Variants of a minibinder against a Bacillota dUTP diphosphatase

The target is a dUTP diphosphatase from Bacillota, an enzyme that hydrolyzes dUTP to dUMP and pyrophosphate. The site combines a helical region with neighboring strands and loops, and a 78-residue minibinder meets it mainly through its second and fourth helices.

Target sequence: MEKIRGFEVVSQFEGQVNLPVRATKGAAGYDFEAATDIIIPSIWKQGVATALKAMLNKEKFIADDATQKEIKPTLIPTGIKAYMGADEYLQLTNRSSNPLKNYLWLANGVGVIDSDYYGNPDNEGHIMFQFLNFGLMDKKIAKGDRIGQGIFLPFLKADQDVTLGDRTGGFGSSGQR

Starting binder: SERARRFREQVREAVERYLRRGNPLQAAIRLLFGSAIALLDEDIDDVERWAREVAEQLPPFFREIFDQLFERIFRPLR

Predicted starting complex, target first:
Amino acid sequence: MEKIRGFEVVSQFEGQVNLPVRATKGAAGYDFEAATDIIIPSIWKQGVATALKAMLNKEKFIADDATQKEIKPTLIPTGIKAYMGADEYLQLTNRSSNPLKNYLWLANGVGVIDSDYYGNPDNEGHIMFQFLNFGLMDKKIAKGDRIGQGIFLPFLKADQDVTLGDRTGGFGSSGQR
Amino acid sequence: SERARRFREQVREAVERYLRRGNPLQAAIRLLFGSAIALLDEDIDDVERWAREVAEQLPPFFREIFDQLFERIFRPLR
């Protein structure tokens, strides 16, 4: 059977997760579930040590690399990989209630899953959602909780489209001169 | 105070530095914690005004976060 567009489970999570589904006939997005129980720490709790250092020496707060390295988005595994056409991408979006009710924000607003991410040698193309928790309390996510949506979308290419990994011509080609 | 003003300028410089590096997430985090620290010894209306001014340099997504933080986190704790 030829694969056109769809979802598969990555090997680590085989038998453990549900494939994304649309909630209704009219829904554009496929609902993704968390593959594991996970805690999304409050950004404020992650920064407690930084706040204490700043109270003791404010100059170190400005120059301190540790603040940036200690405050990272939390990756939520889905156990899912997606295949699609070469002119398509999968757009990851937040649930509408997450920013306002749960203080959970996707670290980059939206995610973009390229068609060639499927089968990535490092992680099979495992799709993860990246959250920051701006609330004062840690947020507990249970396995099976809906955490976000994915929508398959087409994209267009510019004239004379050139990529670093797929040269169709131009400087550095091995063609005849 | 002069010390408070100096701290806020250092925060602005750090935000701008991260933006030049193409890292708006870390720029936003610097402004977020800088704002929280400034509130320890400054008026919340002044800090909010300053923070919103600095946040104008951030992508719109991050500016909305700062609106929510002042409304729903910082003011209720005051």
């Amino acid at each position: 059977m030829e694969k056109i567009r769809g979802f598969e489970v990555v090997s680590q999570f085989e038998g453990q997760v549900n494939l994304p589904v649309r909630a209704t006939k009219g829904a554009a997005g496929y609902d993704f579930e968390a593959a594991t129980d996970i805690i999304i720490p409050s950004i404020w709790k992650q920064g407690v040590a930084t706040a204490l250092k700043a109270m003791l020496n404010k100059e170190k707060f400005i120059a301190d690399d540790a603040t940036q390295k200690e405050i990272k988005p939390t990756l939520i595994p889905t156990g899912i990989k997606a295949y699609m056409g070469a002119d398509e991408y999968l757009q990851l979006t937040n649930r509408s209630s997450n920013p306002l009710k749960n203080y959970l924000w996707l670290a980059n607003g939206v995610g973009v899953i390229d068609s060639d991410y499927y089968g990535n040698p490092d992680n099979e193309g495992h799709i993860m959602f990246q959250f920051l928790n701006f609330g004062l309390m840690d947020k507990k996510i249970a396995k099976g909780d809906r955490i976000g949506q994915g929508i398959f979308l087409p994209f267009l290419k510019a004239d004379q489209d050139v990529t670093l990994g797929d040269r169709t011509g131009g400087f550095g080609s091995s063609g005849q001169r | 105070s002069e010390r408070a003003r100096r701290f806020r300028e250092q925060v602005r410089e750090a935000v701008e530095r991260y933006l030049r590096r193409g890292n708006p997430l870390q720029a936003a985090i610097r402004l977020l914690f800088g704002s929280a620290i400034a509130l320890l010894d400054e008026d919340i209306d002044d800090v909010e005004r300053w923070a919103r001014e600095v946040a104008e340099q951030l992508p719109p997504f991050f500016r909305e976060i700062f609106d929510q933080l002042f409304e729903r986190i910082f003011r209720p704790l005051r």

All structures and effects on binding are computed rather than measured, and may be mistaken.

The first mutant, F74A, shortens a helix 4 residue that rests on target Trp44. It is expected to reduce affinity relative to the start. No reliable pose emerges, but the loss of aromatic packing is a plausible cause.

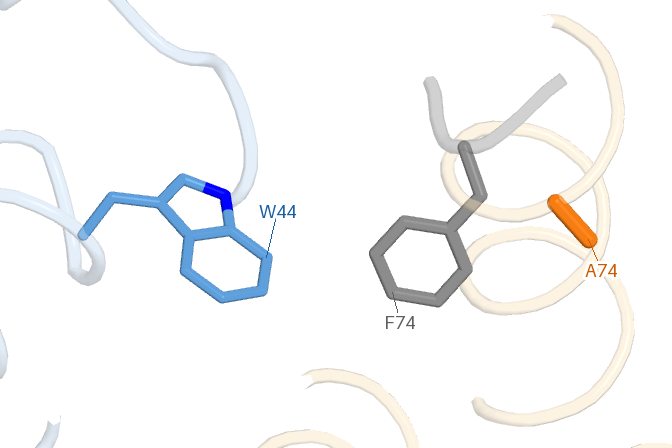
F74A beside target Trp44, with the old side chain gray, the new one orange and the target blue. Each close-up shows one of several predicted models, with close polar atoms joined by dashes; the discussion ignores those that don't recur across predictions.

L32K and R72D change a helix 2 leucine touching target Trp44 and Phe134, and a helix 4 arginine that meets target Tyr103 and hydrogen-bonds to the Leu100 backbone. The pair is computed to be strongly unfavorable. The binder cannot be placed with confidence; burying a charge between aromatic rings may contribute.

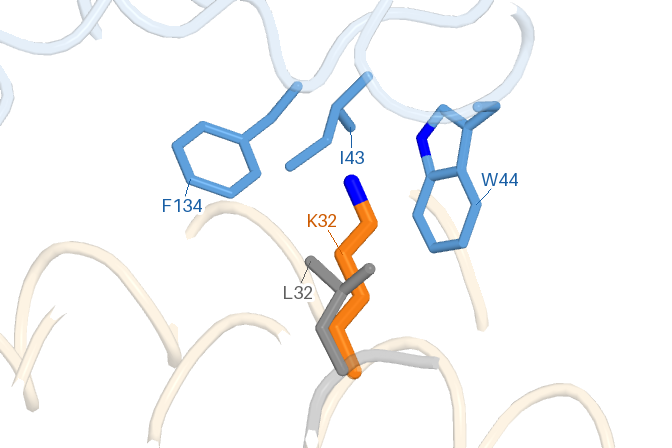
L32K laid onto the earlier pose, with target Ile43, Trp44 and Phe134.

Next come R30E, F61Y and I65V. Binder Arg30 bonds to the backbone of target Phe61, while the binder's own Phe61 and Ile65 both touch target Trp105. The modelled interface deteriorates sharply. Without a dependable pose the cause is unresolved, and the start remains the running best.

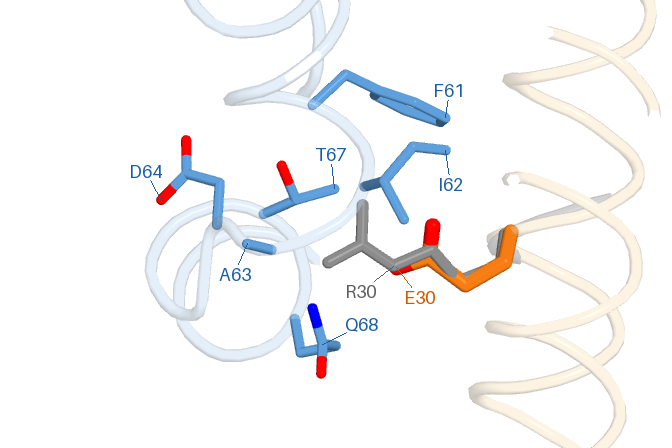
R30E laid onto the earlier pose, near target Phe61, Asp64 and Thr67.

A28L and F61Y replace a helix 2 alanine with no steady contact and the helix 4 ring lying on target Trp105 and Gly109. This mutant is expected to enhance affinity greatly and becomes the running best. Leu28 reaches target Phe134, while Tyr61 keeps the old packing, adds target Leu106 and Asn108, and hydrogen-bonds to the Leu106 backbone. Both the added nonpolar contact and the bond may help. F61Y also occurs in the preceding mutant, which suggests that its companions there did the damage.

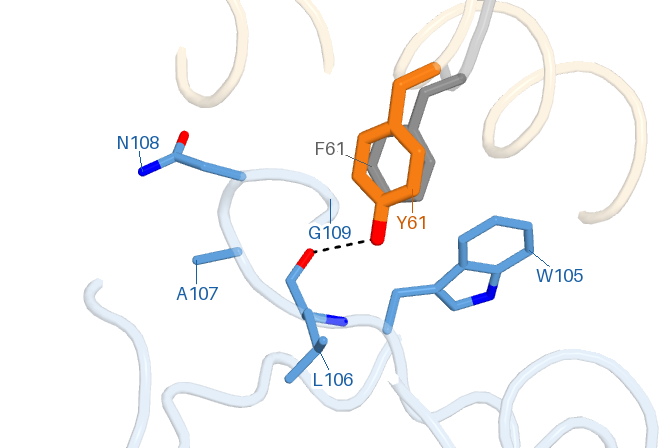
F61Y with target residues Trp105 through Gly109.

L28M, Y61M and Q68S alter both new residues and binder Gln68, which touches target Trp105. Predicted affinity falls steeply. Met28 still meets target Phe134, but Met61 retains only Gly109 and Ser68 has no steady partner. Uncovering target Trp105 and losing the backbone bond are likely reasons.

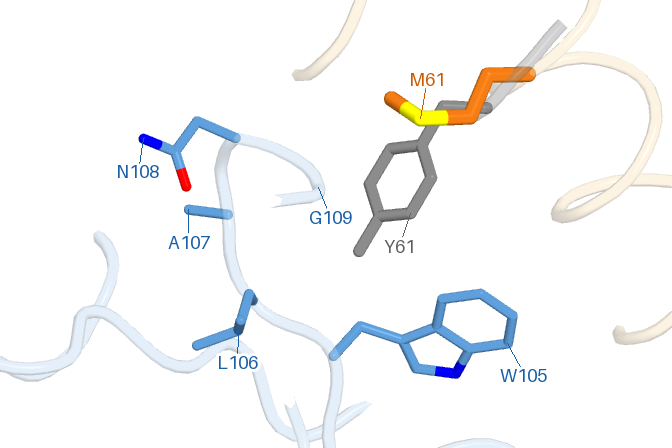
Y61M with target Trp105, Leu106 and Gly109.

In the mutant combining I37V and I65Y, the first isoleucine originally contacts target Ala54, Lys58 and Phe61, and the second target Trp105 and Phe134. The result is computed to be highly unfavorable. Val37 only grazes target Ala51. Tyr65 bonds to the backbone of target Pro99, but binder Tyr61 loses its own bond, perhaps because the added bulk shifts helix 4.

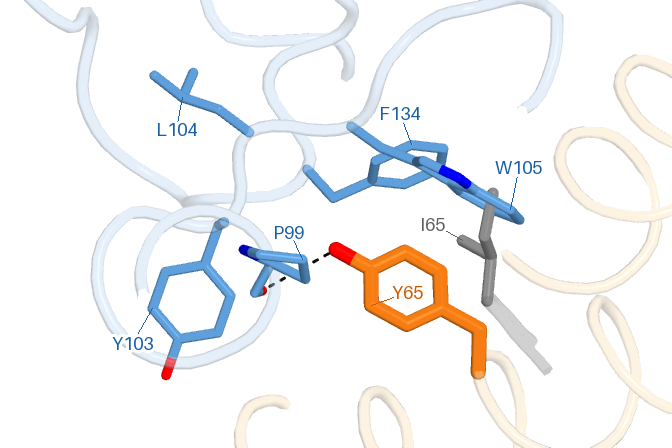
I65Y among target Pro99, Trp105 and Phe134.

Y61R, L69M and I73Y replace the bonded tyrosine and two helix 4 residues touching target Tyr103. The modelled interface deteriorates severely. No trustworthy pose is available to explain this, although losing the tyrosine ring could play a part.

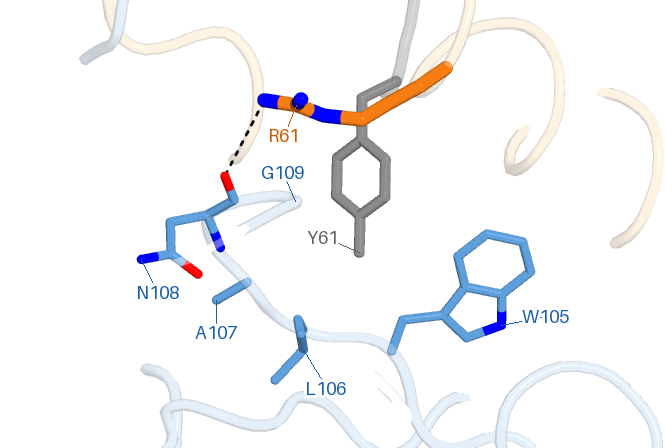
Y61R near target Trp105, Leu106 and Asn108.

Q26Y and F33Q both lie in helix 2, where Gln26 bonds to the backbone of target Ile71 and Phe33 sits among target Ile43, Trp44, Gly47, Phe61 and Ile71. Together they are expected to reduce affinity greatly. Tyr26 adds a backbone bond to target Gln68, but Gln33 keeps only target Phe61. A polar amide is probably a poor filling for this hydrophobic pocket.

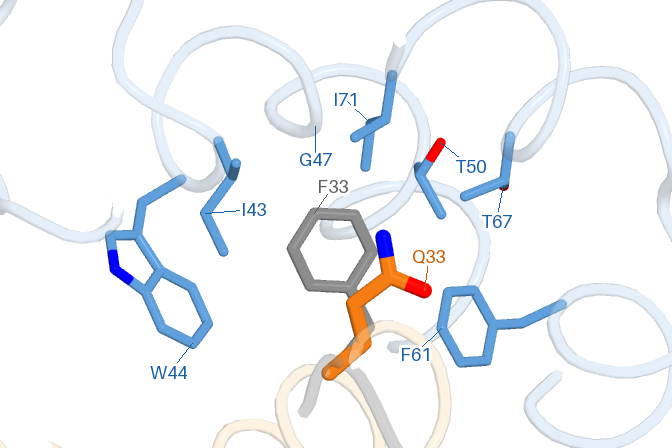
F33Q among target Ile43, Trp44, Phe61 and Ile71.

L69V trims a helix 4 leucine lying against target Tyr103 and Phe134. The edit is computed to be favorable and joins the running best. Val69 touches only target Phe134, and binder Arg30 loses a salt bridge to target Asp65, so the contacts do not explain the gain.

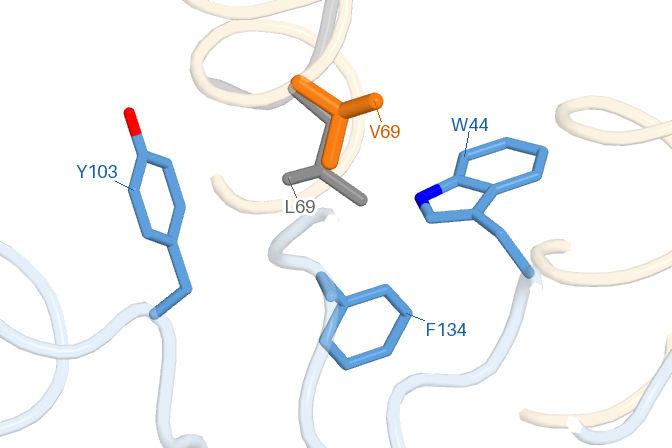
L69V with target Trp44, Tyr103 and Phe134.

F7M, L25W and Y61M change a helix 1 ring on target Lys58 and Phe61, a helix 2 leucine on target Leu132, and the bonded tyrosine. A large loss of affinity is predicted. Trp25 gains a backbone bond to target Ala107, but Met7 keeps only target Lys58 and Met61 makes no steady contact. Removing two rings apparently outweighs whatever the tryptophan offers.

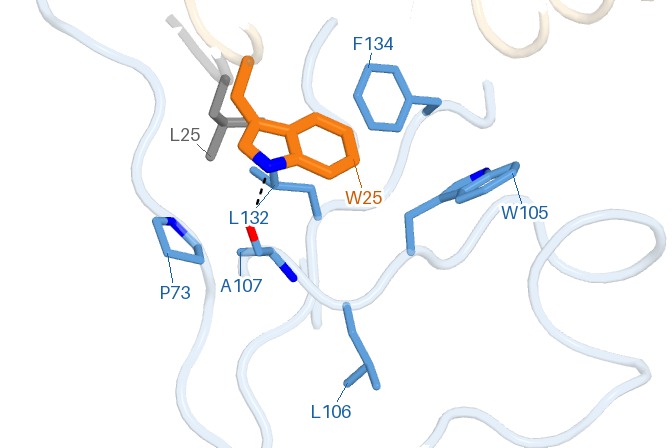
L25W with target Ala107, Leu132 and Phe134.

R30T, E64Y and R72I replace the two binder arginines that bond to target backbone, along with a glutamate on target Trp105. Here the modelled interface deteriorates markedly. Tyr64 and Ile72 preserve packing on target Trp105 and Tyr103, but Thr30 scarcely reaches target Phe61. The backbone bonds vanish with little in exchange, which may account for the result.

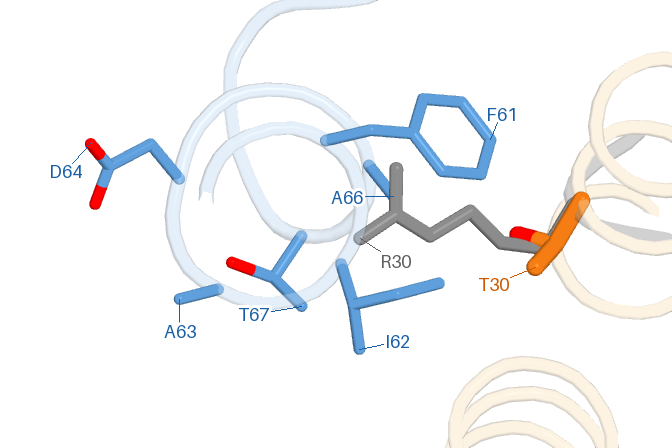
R30T near target Phe61, Asp64 and Thr67.

F74L exchanges the binder ring on target Trp44 for an aliphatic side chain. Predicted affinity is essentially unchanged, and the edit is not kept. Leu74 maintains the contact, and binder Ile73 joins it. Set beside F74A, this suggests that hydrophobic bulk matters more here than aromaticity.

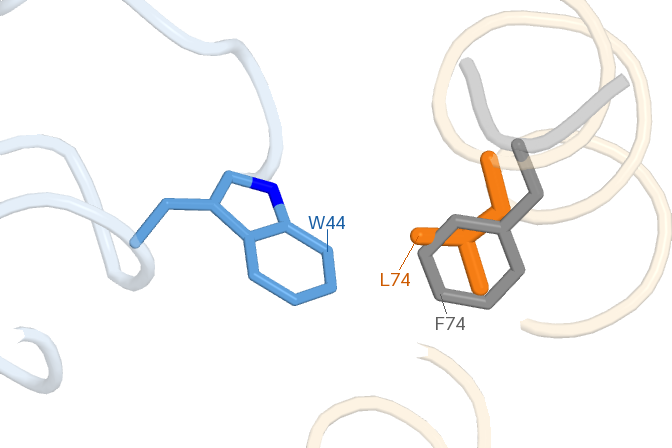
F74L beside target Trp44.

I73N puts an amide where isoleucine contacts target Tyr103, Gly135 and Leu136. It is expected to reduce affinity. Asn73 bonds to the backbone of target Phe134, which seems not to repay the lost nonpolar packing.

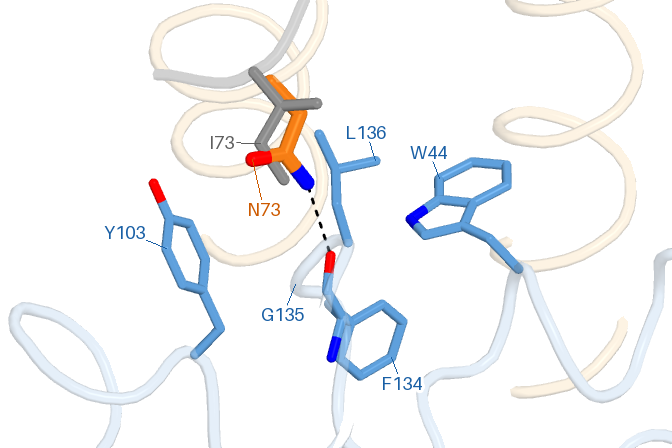
I73N with target Tyr103, Phe134 and Leu136.

I29L, R30I and R72Q change a helix 2 isoleucine touching target Thr67 and Ile71, plus the same two arginines. The modelled interface improves, and all three edits enter the running best. Leu29 contacts target Ile43 and Ile71, Ile30 lies on target Phe61 and Thr67, and Gln72 hydrogen-bonds to target Tyr103. Binder Gln68 also gains bonds to target Trp105 and the Pro99 backbone. These interactions plausibly compensate for the arginines, though no single edit can be credited.

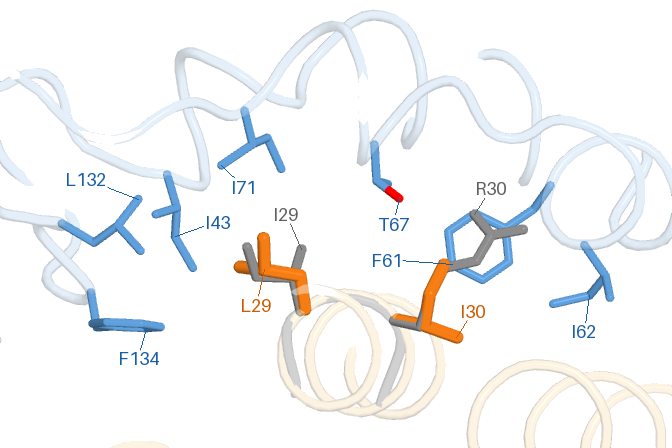
R30I and I29L with target Ile43, Phe61, Thr67 and Ile71.

I37A and F62M alter the isoleucine on target Ala54, Lys58 and Phe61 and a helix 4 ring that just brushes target Ala107 and Asn108. The pair is computed to be about neutral and is not carried forward. Ala37 retains target Ala54, and Met62 stays peripheral. New contacts from binder Phe33 to target Thr50 and Ala51 may offset the lost packing.

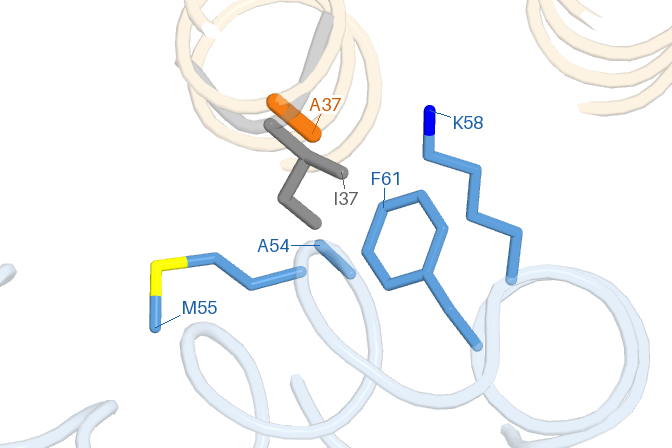
I37A with target Ala54, Lys58 and Phe61.

Y61Q replaces the tyrosine that lies on target Trp105 and Gly109 and bonds to the Leu106 backbone. This edit alone is expected to reduce affinity greatly. Gln61 makes only glancing contacts and forms no such bond, suggesting that a flexible polar group cannot stand in for a hydroxyl held on a packed ring.

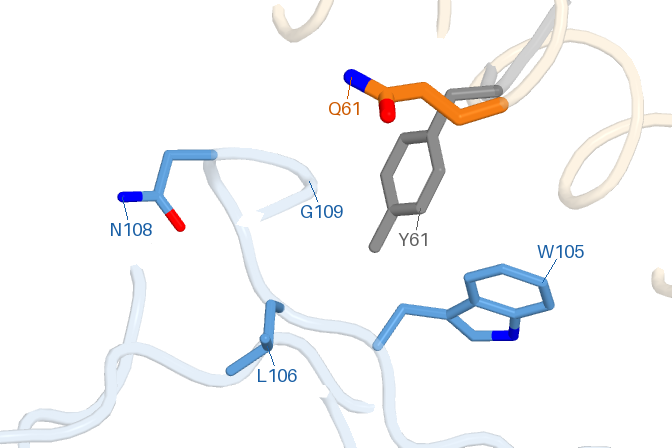
Y61Q with target Trp105, Leu106, Asn108 and Gly109.

The best design overall carries A28L, I29L, R30I, F61Y, L69V and R72Q. Its interface is modelled with confidence and is computed to be far more favorable than that of the start.

Final binder: SERARRFREQVREAVERYLRRGNPLQALLILLFGSAIALLDEDIDDVERWAREVAEQLPPYFREIFDQVFEQIFRPLR

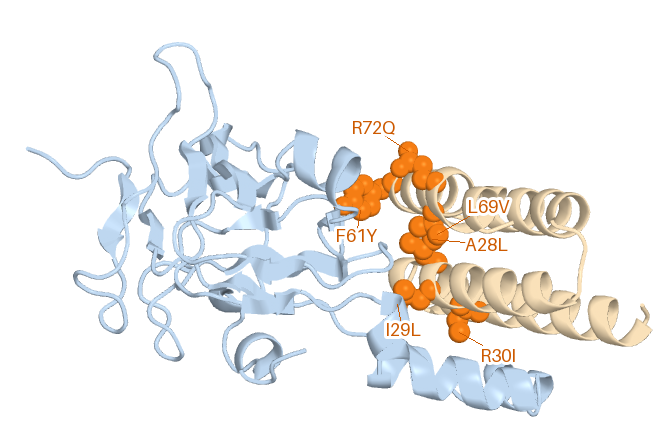
The final complex, with the target pale blue, the binder pale orange and side chains that differ from the start as orange spheres.

The predictions favor a binder that covers the target's aromatic residues with nonpolar side chains and adds hydrogen bonds without giving up packing. On helix 4, the clearest preference is for tyrosine at 61, against target Trp105 and the Leu106 backbone. Single edits also support valine over leucine at 69, a hydrophobic residue at 73, and phenylalanine or leucine at 74. Evidence from combined edits is less direct, but points to Phe33 in the helical pocket, aliphatic residues at binder positions 28, 29, 30, 32 and 65, and glutamines at 68 and 72. Positions 37 and 62 appear more tolerant. The predictions argue against flexible replacements for Tyr61, asparagine at 73 and alanine at 74, and, more tentatively, against charge at 32, polarity at 33 and a large ring at 65.